Mutating a minibinder against archaeal adenosylmethionine decarboxylase

The target was an archaeal adenosylmethionine decarboxylase, with this sequence: MNGQHFILDAVCGTEERAKLDDEKLMQKVLSELPDVIKMNKLAAPFIVRGAEHNPGLTGVAIIETSNIVLHTFTETGKFSLDIFSVRQIDEEKVLEYMREKFNFKILRRNMFERL

The starting minibinder had this sequence: GSSESVDELLREVLEKMAQLRERYGDDPYYQFAVEQFSTRLAYALVGLQRGDERARQSARSALASLSDFLDEVERELEARS

All structures and effects described here were computed, with each mutant judged on its predicted interface, and none was measured.

The first mutant combined R11L and R21N in the binder's first helix with L41A in its second. R11 had lain against the target's V48 and G50 and hydrogen-bonded to the R49 backbone, R21 had formed salt bridges with target D9 and D82, and L41 had only grazed the target. Predicted affinity fell, and no reliable binding mode emerged. Losing both arginines' polar contacts was a plausible cause, though the three mutations could not be separated.

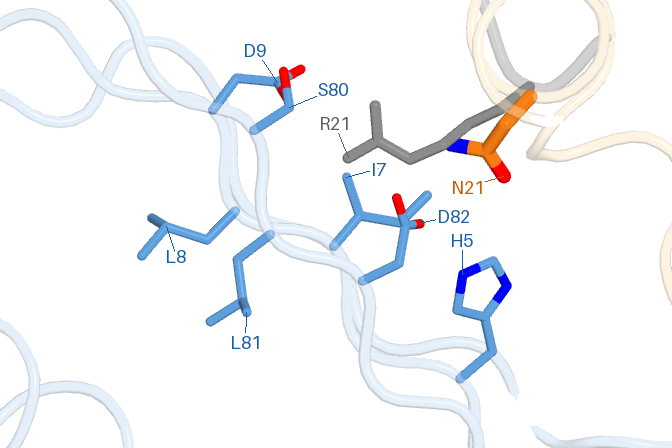
R21N, laid onto the earlier pose, near target D9 and D82, with the old side chain gray, the new one orange and target residues blue. Here and below, any dashes link polar atoms that lie close in one sampled model; the text counts only contacts that most of the models share.

Next came L10K, R11Y, E35D and L48I. Binder L10 had rested on the target's F46 and V60, R11 on V48 and L48 on F46, while E35, in the second helix, had hardly made contact. This mutant came out behind the starting design in the prediction and could not be placed with confidence. A charged lysine would probably be a poor match for the hydrophobic patch under L10.

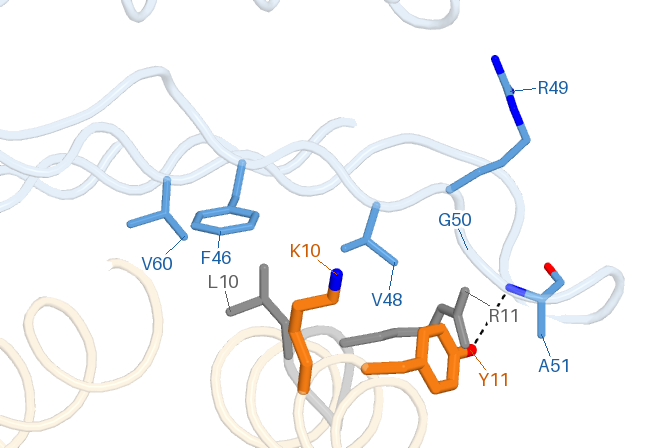
R11Y and L10K beside target F46, V48, R49 and V60.

R21N was then paired with F37D in the second helix. R21 had reached the target's I7, D9 and D82, whereas F37 had no regular partner there. The modelled interface deteriorated, leaving no dependable pose. Asparagine is too short and neutral to replace the salt bridges, and the aspartate may also have disturbed the binder's own packing.

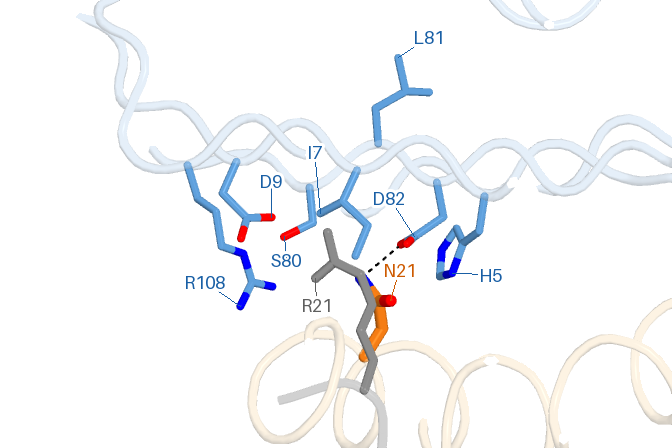
R21N with target I7, D9 and D82.

P28F and V46L both lay in the second helix, where P28 had made no lasting contact and V46 had touched the target's L42. Predicted affinity was essentially unchanged, so neither was kept. F28 stayed off the target and the longer L46 also reached target I62, but the binder's D7 and L14 lost some packing, perhaps cancelling any gain.

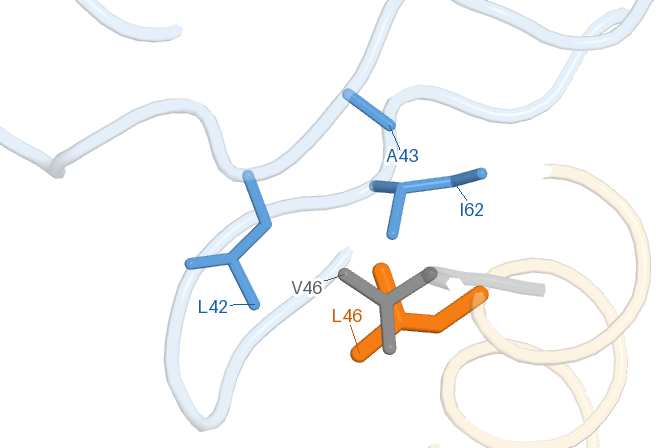
V46L near target L42, A43 and I62.

Another mutant carried L10Y, A42F and L45V. Binder L10 had covered target F46 and V60, L45 had covered V60 and I62, and A42, in the second helix, had skimmed I62 and S66. The combination was expected to reduce affinity and gave no trustworthy pose. Two bulky rings and a shortened leucine may have spoiled the fit against the target's hydrophobic strands.

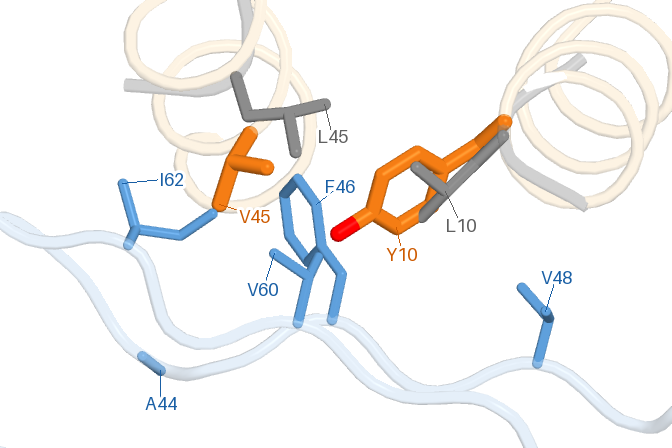
L45V and L10Y, laid onto the earlier pose, near target F46, V60 and I62.

D7E and E22R in the first helix were tried with S38Q and T39G in the second. D7 had touched the target's V48, E22 had brushed R108, S38 had hydrogen-bonded to N67 and packed against F84, and T39 had no steady partner. Predicted affinity rose, making this the best design so far. R22 now lay on target F73, Q38 retained both partners, and E7 and G39 made no consistent contact. Arginine's long side chain can pack against an aromatic ring, which may have contributed.

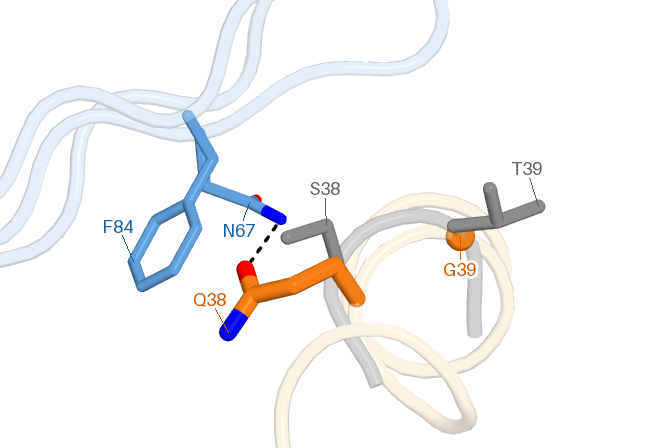
S38Q and T39G beside target N67 and F84.

On that background, Q38Y alone replaced the glutamine that contacted target N67 and F84. The prediction barely moved, and glutamine stayed. Tyrosine spread onto the target's V69 and D82 and made a backbone hydrogen bond with N67, but lacked glutamine's hydrogen bond, so added packing may have merely offset a polar loss.

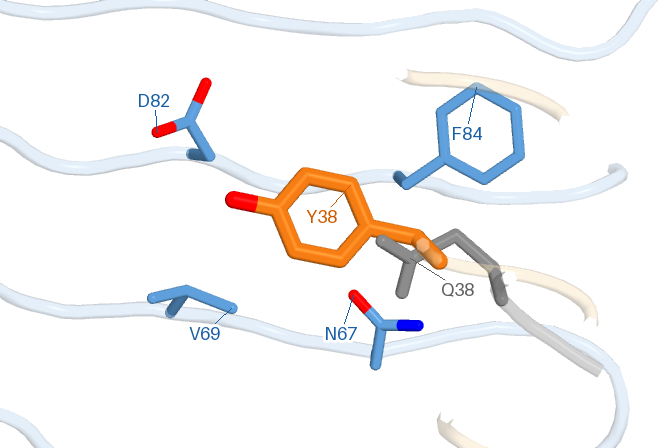
Q38Y among target N67, V69, D82 and F84.

L10I, L14D and A18L changed one face of the first helix, where L10 had met the target's F46, L14 its T58 and V60, and A18 its H71. The mutant fell behind in the prediction, with no convincing placement. Burying an aspartate against V60 was the likeliest penalty, although leucine might also have been too large beside H71.

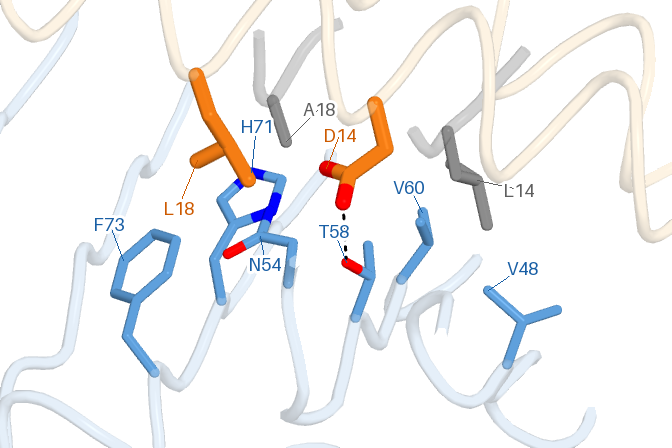
L14D and A18L facing target T58, V60 and H71.

R11E reversed the charge of a first-helix residue that had been packing against target V48. Predicted affinity dropped, and the model no longer settled on a pose. This single change showed that the position mattered. Arginine's long aliphatic stem or its charge may have been needed, but the contact with valine did not distinguish the two.

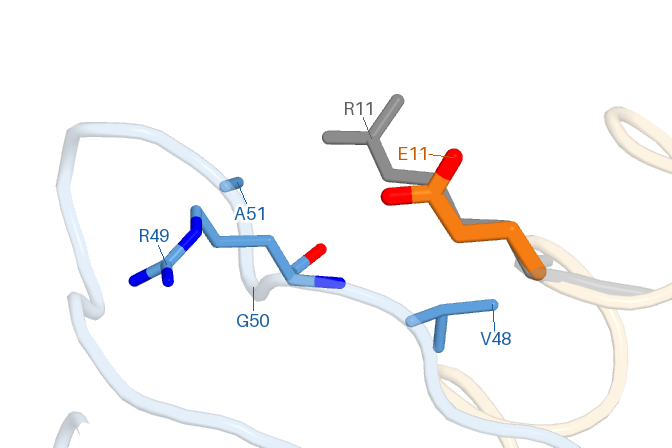
R11E, laid onto the earlier pose, near target V48, R49 and G50.

G25P, in the loop between the binder's helices, came with E35T. G25 had no stable contact, while E35 had by then formed a salt bridge with the target's R114. The modelled interface improved, and both mutations were carried forward. P25 packed against target R108 and T35 only grazed H5 and R114, while binder M17 gained V69 and R21 gained H71 and S80. Proline may have stiffened the loop helpfully; the salt bridge was apparently dispensable.

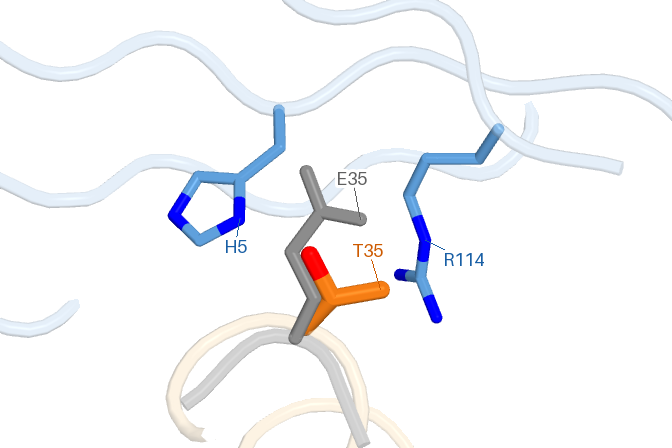
E35T near target H5 and R114, with the old binder laid onto the new pose.

V34S altered a second-helix valine that had pressed against the target's H5. Predicted affinity rose sharply, and this became the best design so far. Serine itself scarcely touched H5 and I7, but binder R21 gained a hydrogen bond to the target's L81 backbone, Q38 reached D82, and A42 reached T65. The smaller side chain probably let the helix settle closer, so that its neighbors made the useful contacts.

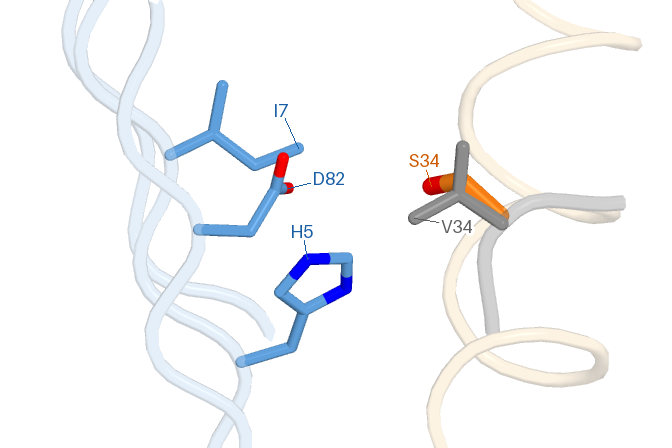
V34S beside target H5, I7 and D82.

The next mutant joined D26A in the loop to Q31F and G39V in the second helix. D26 had lain against the target's R108, Q31 against F112, and G39 had just brushed F84. It came out far behind in the prediction, without a credible pose. Added bulk at 31 or 39 might have pushed the helix away, though no mutation was tested alone.

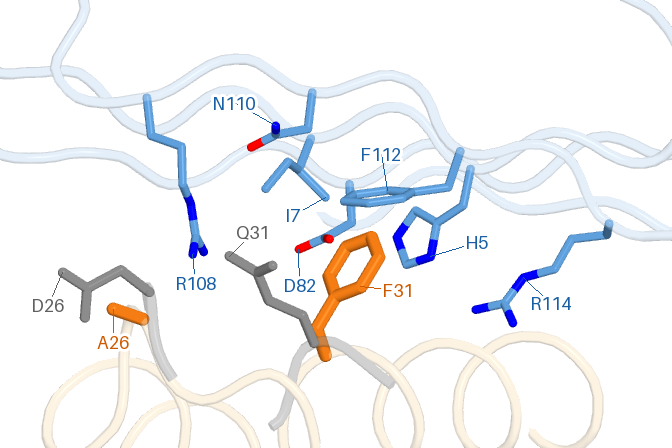
Q31F and D26A near target R108, N110 and F112.

D26G and Q31L revisited two of those sites, together with Q49A near the end of the contacting stretch of the second helix. The old residues had touched the target's R108, F112 and L42, respectively. This set was expected to enhance affinity and was kept. G26 and L31 made only light contacts, A49 still met L42, and binder R21 and Q38 picked up target F73 and H5. Other contacts were lost, so the reason for the gain remained unclear.

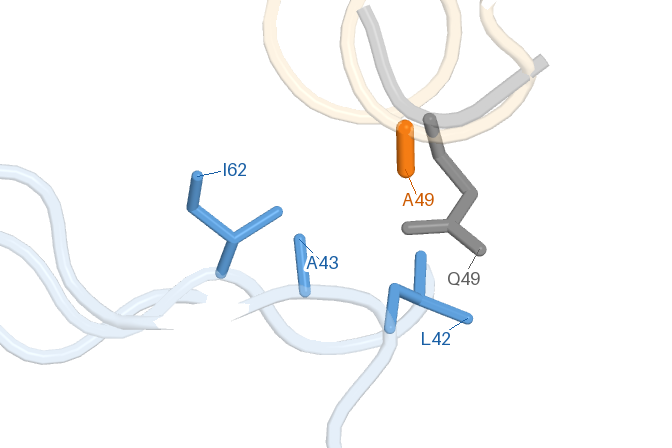
Q49A next to target L42, A43 and I62.

Q19G was combined with Q38K. Q19, in the first helix, had skirted the target's H53 and N54, while Q38 had hydrogen-bonded to N67 and packed on H5, D82 and F84. The modelled interface worsened. Yet K38 kept those contacts and added V69 and a salt bridge to D82, so the contacts did not explain the result. Glycine may have weakened the helix, or partly burying lysine may have cost more than the bridge returned.

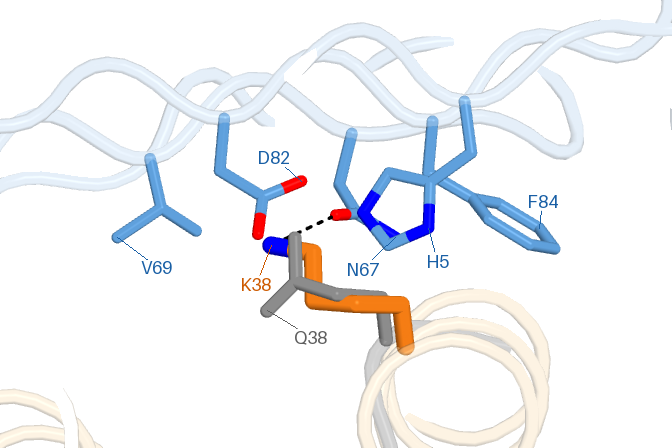
Q38K among target H5, N67, V69, D82 and F84.

T35H, Q38M and A42N ran along the second helix, where T35 had touched the target's H5 and F112, Q38 its N67 and neighbors, and A42 its S66. Predicted affinity stayed about level, and none was retained. H35 kept the same partners, N42 hydrogen-bonded to the target backbone at I63 and S66, and M38 gained V69 but lost H5 and one hydrogen bond to N67. These gains and losses may have balanced.

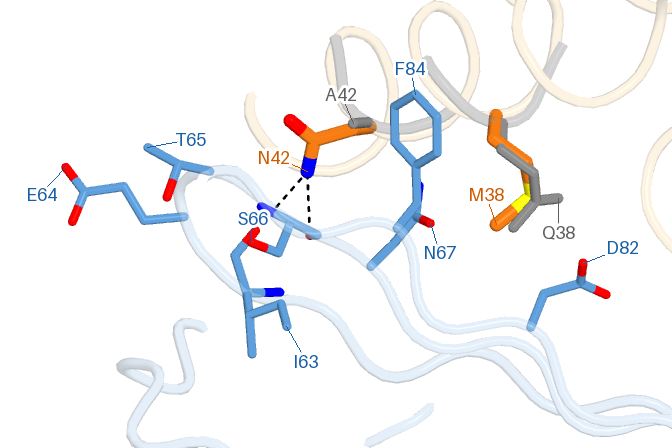
Q38M and A42N near target I63, S66, N67 and F84.

L41V shortened a second-helix leucine that had only lightly touched target V60, N67 and V69. The change was expected to lower affinity. Valine packed against N67, but binder L14 lost target V48, and R21 lost F73 and a hydrogen bond to the L8 backbone. Leucine may therefore have helped position the first helix, a job poorly suited to a shorter, beta-branched residue.

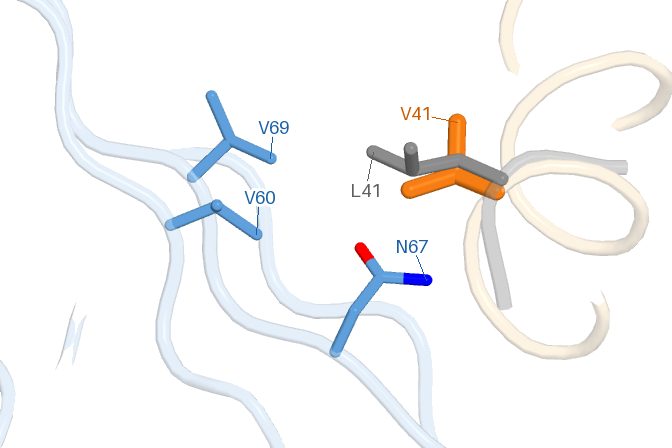
L41V beside target V60, N67 and V69.

R21F was tested with A42L and L48M. Binder R21 had bridged to the target's D9 and D82, hydrogen-bonded to the L8 and L81 backbones, and packed against H71, F73 and S80; A42 had touched S66, and L48 had grazed I62. Predicted affinity declined. F21 held only F73 and S80, binder L42 added T65 and F84, and M48 changed little. The extra packing probably could not replace arginine's polar network.

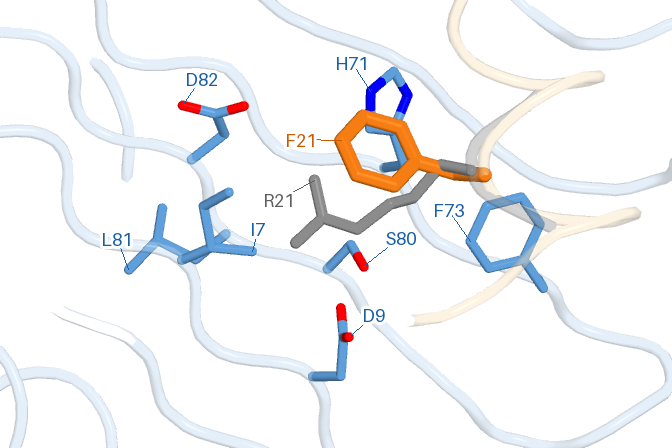
R21F with target D9, H71, F73, S80 and D82.

E15L and Q19D in the first helix accompanied L48F in the second. Each old residue had made only glancing contact, E15 with the target's R49, Q19 with H53 and N54, and L48 with I62. The mutant came out ahead in the prediction, and all three were kept. L15 packed against target V48, D19 hydrogen-bonded to H53, and F48 covered F46 and I62. Each seemed to suit its surroundings, though their separate contributions were unknown.

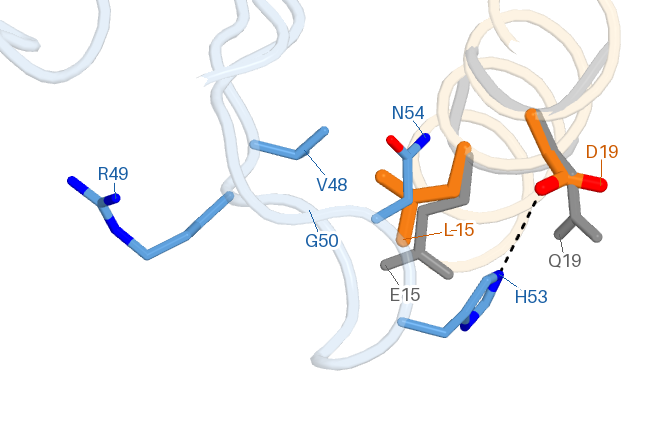
E15L and Q19D near target V48, R49, H53 and N54.

That last mutant was the best design overall, with a confidently modelled interface and a predicted affinity far above the start. It carried D7E, E15L, Q19D, E22R, G25P, D26G, Q31L, V34S, E35T, S38Q, T39G, L48F and Q49A.

Its sequence was: GSSESVEELLREVLLKMADLRRRYPGDPYYLFASTQFQGRLAYALVGFARGDERARQSARSALASLSDFLDEVERELEARS

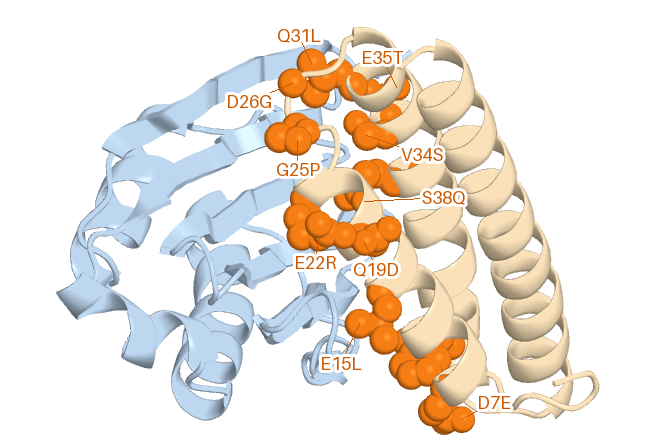
The final complex, with the target pale blue, the binder pale orange and side chains that differ from the start as orange spheres.

Overall, the predictions favored two helices laid across the target's strands, with hydrophobic side chains at binder positions 10, 14, 15, 45 and 48 covering target F46, V48, V60 and I62. They favored arginine at binder position 21, pairing with target D9 and D82 and the nearby backbone, and arginine at 11 against V48. Binder Q38 suited target N67 and F84, although tyrosine did about as well, and D19 and R22 complemented H53, N54 and F73. The clearest single lessons were to keep position 34 small, as serine, to retain leucine at 41, and to avoid glutamate at 11. Less certainly, since these changes came in groups, the predictions argued against charges at 10 or 14, replacing R21, and adding bulk at 18 or 39.